Biochemist: A tryptophan stands out on one helix of this site, in a bacterial deazaflavin-dependent oxidoreductase of the nitroreductase family.

The target is: MKAASQTLQRFDAARGTWARVFRLFFALVPTRAVRTIRKAVQIGPIEELVIVGRRTGHDRRVLIVLAQVGSLWYVGHPNGDSANWVLNLIAAGRATVITRAGATAVRAVLLGPGEERNIAIREHTSQQKALPTRLLYRAARTYITSAGAFFRLEPETEK

The starting minibinder is: DDALTFAGGSGRPPTPRMYIDAARFLYRQTRRYARAGDIEAAEALLFVLALFVALYKALFGNPRTLRYYERLARRSVRRGRRAVRRRRR

The predicted pose of the binder on its target:
């Protein structure tokens, strides 16, 4: 009884409304200004990811939060496969990470349920440095855990 | 194509209706967390709702409906804080 009721409530609540909140929240980011400033000054863990578009074959550029654990990088999106760059990355299986140190070709592995995904979520969340973003991630942690897509990026040139 | 999308947006501009629906949802979540005693989460959602009120005003003007939800959410947080304090006695 309780499990069935919770499932129905989570399905209704998670489908569009948390996703809409994150979409509206991230739409506030002045992407062109951030990209321009990033050419001169590092802005926290924000880096650029270049991914081949799954429909067009053209490169797509996105700003992402790059979380580093040891020699590995993690990226993610709270809305999971409702985000276009997530779908493009799943389809391509690879991307280029553009940092101030240069461009790095990476393989991208979508993380399934398990300890590594939990680590990626924790690190991705801890790297959200802006207070409003940290607070939103805190309040939405159940949604992010269930709906989010998280990837391990493995540099192809790394030993 | 240089369409940068921080965290993967759709590219279509948000509408007034989307903000109103989001504000209603944020109020309900704020109330839910406040009633459960999770005041930190409730305050976080109230802050995001206040941010949406400000942005709605800047983009569309007249945030009356969003301010209504903001007032309800703020009341929920105050009531939740009082309930938590009573339990600590």

Structural biologist: Every structure and verdict on binding here is computed, and no experiment supports them.

Biochemist: What about the binder swaps L4D and S10D?

Structural biologist: In the binder's opening loop, Leu4 lies against target Thr31, Arg35 and Arg61 to Leu63, while Ser10 grazes target Arg23. The mutant is predicted to bind better and becomes the current lead. Asp4 gives up that packing, but Asp10 forms a salt bridge with Arg23. Acids probably suit this arginine-rich surface.

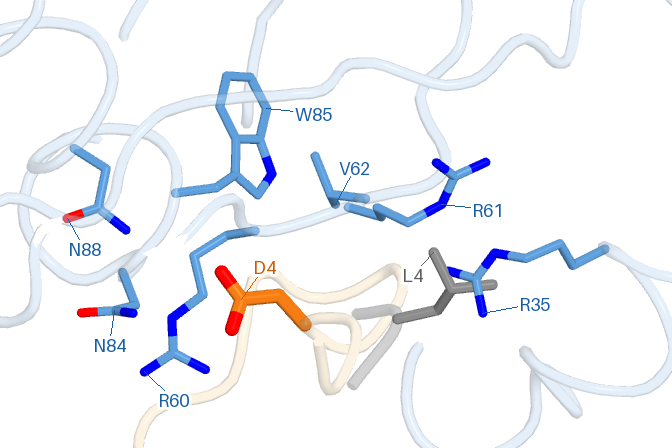
L4D near target Arg35, Arg60 and Arg61, with the old side chain gray, the new orange and target residues blue. Each close-up shows one of several predicted models, with close polar atoms joined by dashes; the discussion ignores those that don't recur across predictions.

Biochemist: And G8D, Y33F and D38E?

Structural biologist: The original residues hydrogen-bond to target Asn84 and Ala139 and pair with Arg138, respectively. Computed binding goes down. Binder Asp8 gains packing, but Phe33 lacks the bonding hydroxyl and Glu38 loses the salt bridge, which may outweigh it.

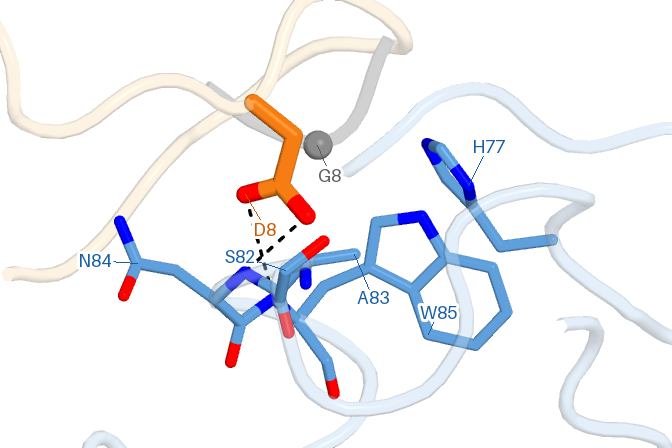
G8D beside target Ala83, Asn84 and Trp85.

Biochemist: How about A22I, F25L, E40L and F52L?

Structural biologist: Binder Phe25 covers target Thr17, Val21 and that tryptophan, Trp18; binder Phe52 covers target Val21, Leu24 and Phe25. The other two make glancing contacts. Predicted affinity falls sharply. The binder shifts, its Leu25 misses Trp18, and its Leu52 hardly reaches Leu24, suggesting that leucines underfill this patch.

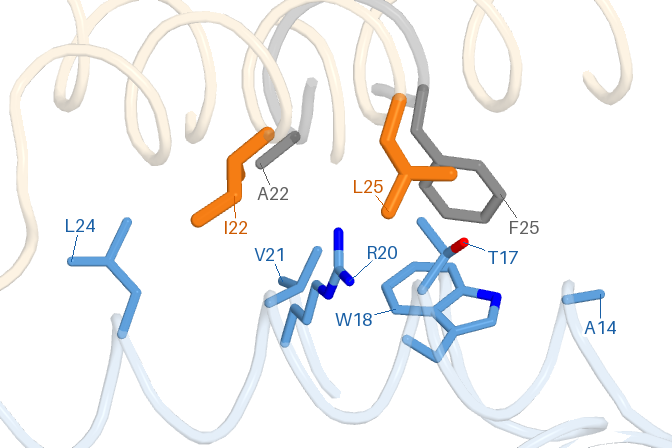
F25L and A22I facing target Trp18, Val21 and Leu24.

Biochemist: What do M18W, Y19K, F25Y and L45F do?

Structural biologist: Binder Met18 and Tyr19 share target Leu24, while binder Phe25 and Leu45 share target Trp18. The calculation strongly disfavors this mutant. No reliable placement emerges, so contacts cannot identify the cause.

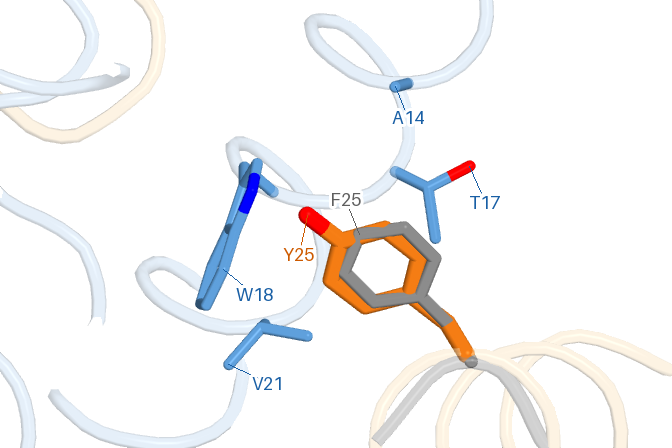
F25Y, laid onto the earlier pose, near target Thr17, Trp18 and Val21.

Biochemist: And D38Q with L55D?

Structural biologist: Binder Asp38 pairs with target Arg138, and Leu55 rests on target Leu28. Predicted binding is about unchanged, so the current lead stays. The salt bridge goes, while Asp55 still meets Leu28; neither original side chain seems essential.

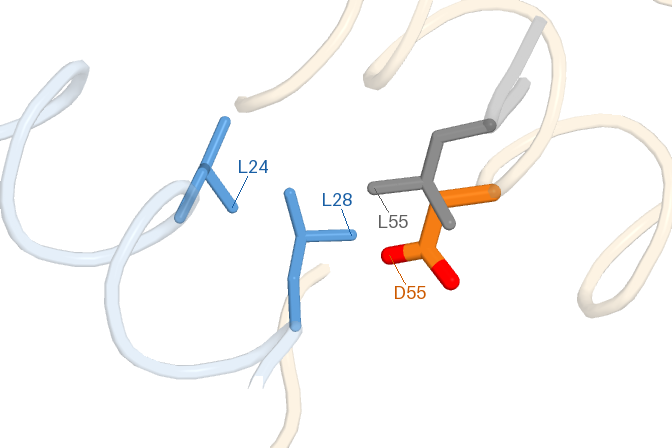
L55D beside target Leu24 and Leu28.

Biochemist: What about Y19E and F25M?

Structural biologist: The tyrosine leans on target Leu24, the phenylalanine on the Trp18 patch. Predicted binding is much weaker. There is no dependable model of the complex, though losing two rings plausibly strips hydrophobic cover from that helix.

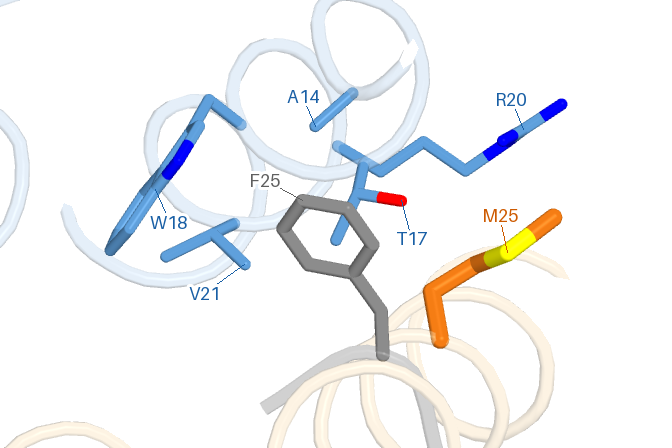
F25M near target Thr17, Trp18 and Val21.

Biochemist: And P13W with F25T?

Structural biologist: Binder Pro13 only skims target Arg23, whereas binder Phe25 sits against Trp18. Computed binding goes down steeply. The placement is again uncertain; threonine may be too small and polar to replace the ring.

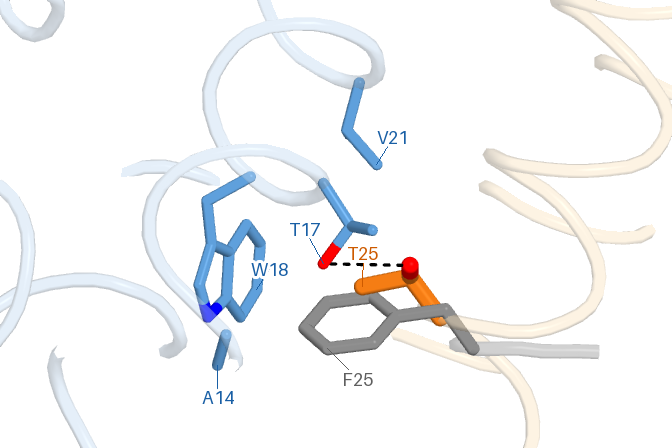
F25T near target Thr17, Trp18 and Val21.

Biochemist: How do P14L, D38G, L51Y and F52Y fare?

Structural biologist: On the target, the proline contacts Leu24, the aspartate Arg138, the leucine Phe25 and Leu28, and the phenylalanine Val21, Leu24 and Phe25. This mutant is predicted to bind far worse. Both tyrosines find contacts, but the binder moves and its Asp10 loses target Arg23. Perhaps the added bulk fits poorly.

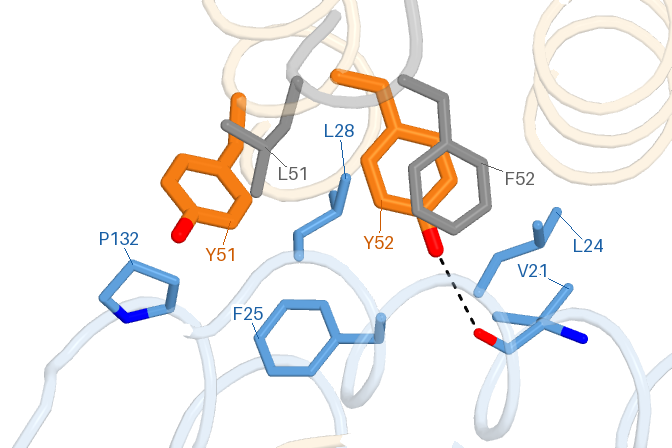
F52Y and L51Y among target Val21, Phe25, Leu28 and Pro132.

Biochemist: What of A3R, A7M and F25W?

Structural biologist: Binder Ala3 brushes target Arg61, Ala7 meets target Phe26 and His77, and binder Phe25 covers Trp18. Predicted affinity falls a long way. Met7 adds packing, but Trp25 loses Trp18 and the pose changes. Every mutant replacing binder Phe25 has fared badly, implicating that ring, although never in isolation.

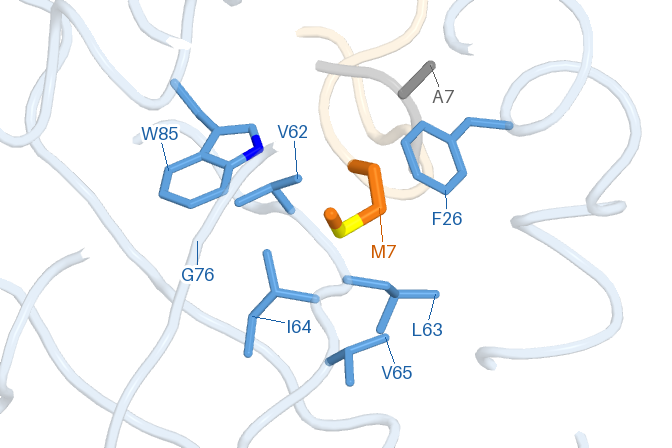
A7M near target Phe26, Leu63 and Ile64.

Biochemist: And M18E with L55N?

Structural biologist: The methionine lies on target Arg20 and Leu24, the leucine on Leu28. The calculation favors this pair, making it the current lead. Binder Glu18 forms a salt bridge with target Arg23, and Asn55 keeps Leu28, now also reached by binder Phe52. Either charge pairing or closer packing could help.

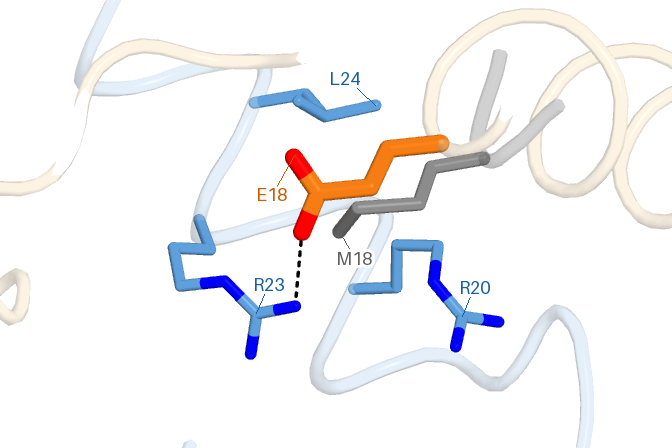
M18E beside target Arg20, Arg23 and Leu24.

Biochemist: What about A3E, A41I and L51A?

Structural biologist: Binder Ala3 grazes target Arg60, Ala41 meets target Ala139, and Leu51 spans target Leu28 and Pro132. Predicted affinity rises, and all three carry forward. Glu3 makes a backbone hydrogen bond with target Arg35, Ile41 keeps Ala139, and Ala51 loses packing. Binder Asp1 and Asp4 gain salt bridges to target Arg60 and Arg32, so the acidic loop may be better seated.

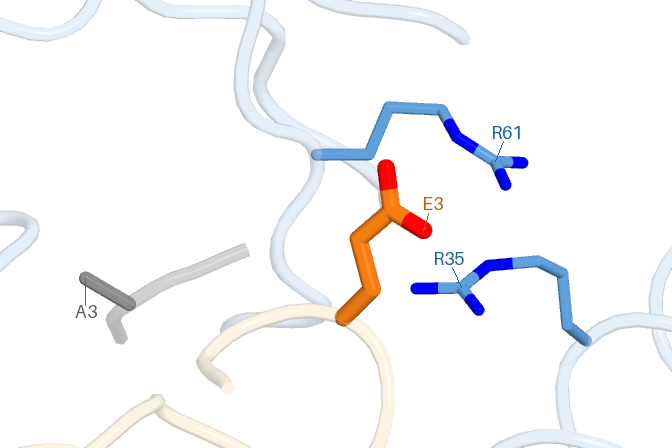
A3E near target Arg35 and Arg61, with the old binder laid onto the new pose.

Biochemist: And A7W, Q29V and Y33W?

Structural biologist: The alanine touches target Phe26 and bonds to Leu63, His77 and Trp85; the glutamine meets Trp18, the tyrosine Ala139. Computed binding holds roughly level, and the swaps are dropped. Binder Trp7 reaches target Val65, but several hydrogen bonds disappear, possibly cancelling the gain.

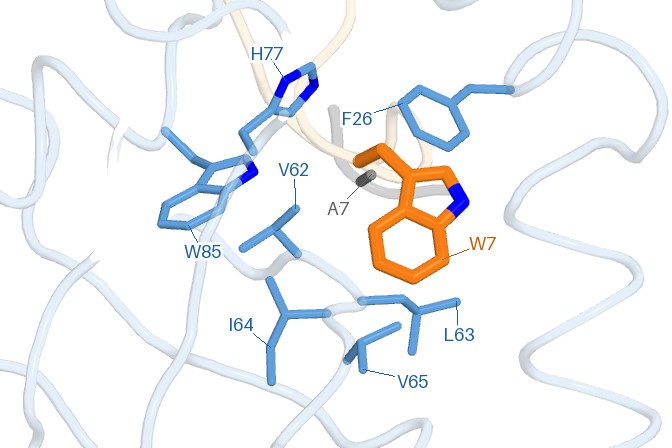
A7W near target Phe26, Val65 and His77.

Biochemist: How about F47T, V48I and N62D?

Structural biologist: Binder Phe47 contacts target Pro132, Val48 contacts target Phe25, and Asn62 has no lasting partner. Predicted affinity scarcely moves, leaving the current lead in place. Ile48 adds target Leu136 while Thr47 loses Pro132, perhaps an even trade.

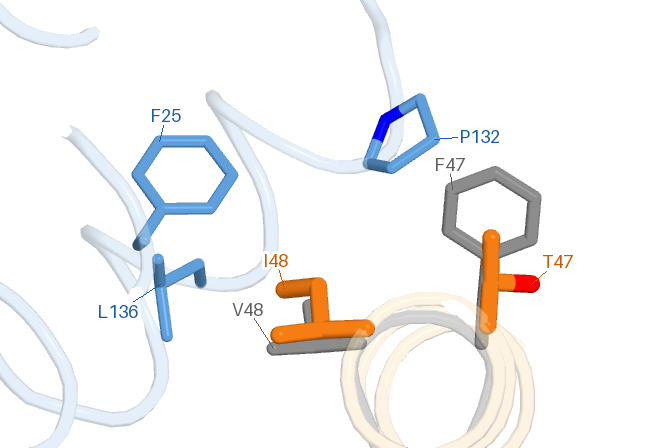
V48I and F47T near target Phe25, Pro132 and Leu136.

Biochemist: And A7L with A22N?

Structural biologist: These alanines rest against target Phe26 and Arg20, respectively. Predicted binding is weaker. Binder Leu7 adds target Ile64 and Asn22 hydrogen-bonds to Arg20, but the binder shifts and loses its salt bridges to Arg60 and Arg32, which may cost more.

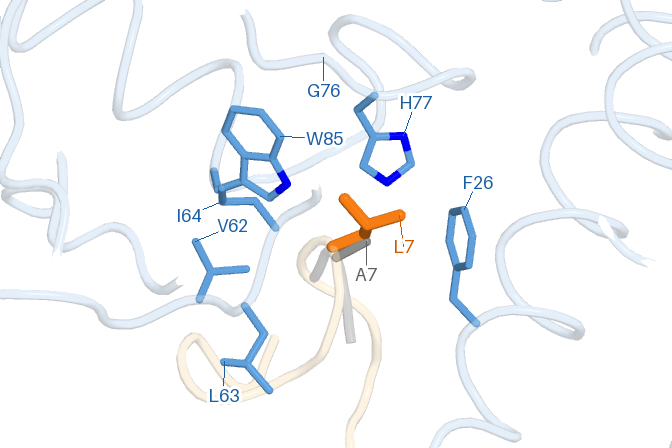
A7L near target Phe26, Leu63 and Ile64.

Biochemist: What about A7M, E18M, E40A and V48I?

Structural biologist: In order, the old residues touch target Phe26, pair with Arg23, skim Leu135 and meet Phe25. Computed binding goes up, and these swaps are kept. Binder Met7 fits against target Phe26, Ile64 and His77 with its backbone bonds intact, Met18 lies along target Arg20 and Arg23, and Ile48 adds target Leu136. Broader packing probably helps, but A7M and V48I also appeared in mutants that brought no gain, so neither earns sole credit.

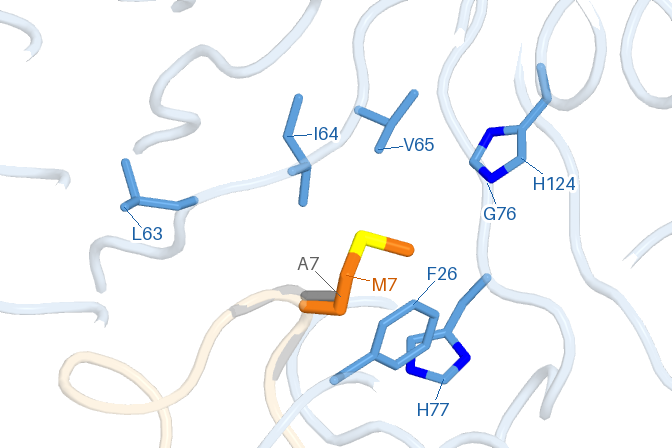
A7M among target Phe26, Ile64 and His77.

Biochemist: Which design is best overall?

Structural biologist: This one, predicted to bind far better than the start. It carries A3E, L4D, A7M, S10D, E40A, A41I, V48I, L51A and L55N, with Met18 restored.

Its sequence is: DDEDTFMGGDGRPPTPRMYIDAARFLYRQTRRYARAGDIAIAEALLFILAAFVANYKALFGNPRTLRYYERLARRSVRRGRRAVRRRRR

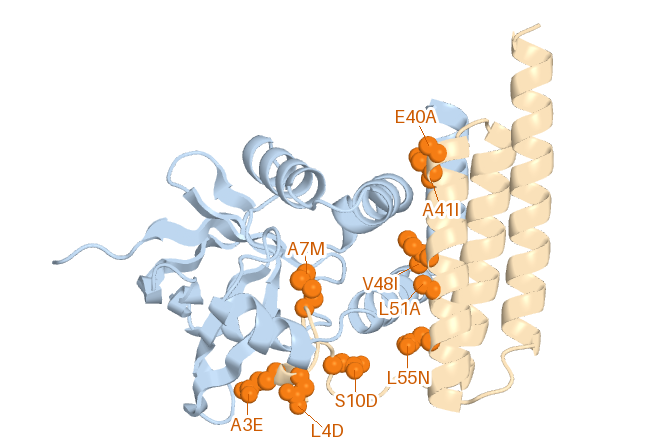
The final complex, with the target pale blue, the binder pale orange and changed side chains as orange spheres.

Biochemist: So what does this target want?

Structural biologist: The predictions favor a hydrophobic helical face: binder Phe25 against target Trp18 and Val21, binder Phe52 against target Leu24 and Phe25, and aliphatic residues at binder positions 41 and 48 toward target Ala139 and Leu136. They also favor a loop with acids at 1, 3, 4 and 10 near the target's arginines, and binder Phe6 and Met7 beside target Phe26. Binder position 55 tolerates polar residues. Although the swaps always came in groups, the predictions argue against replacing binder Phe25 or Phe52, even with other aromatics, or gaining local contacts at the cost of shifting the whole binder.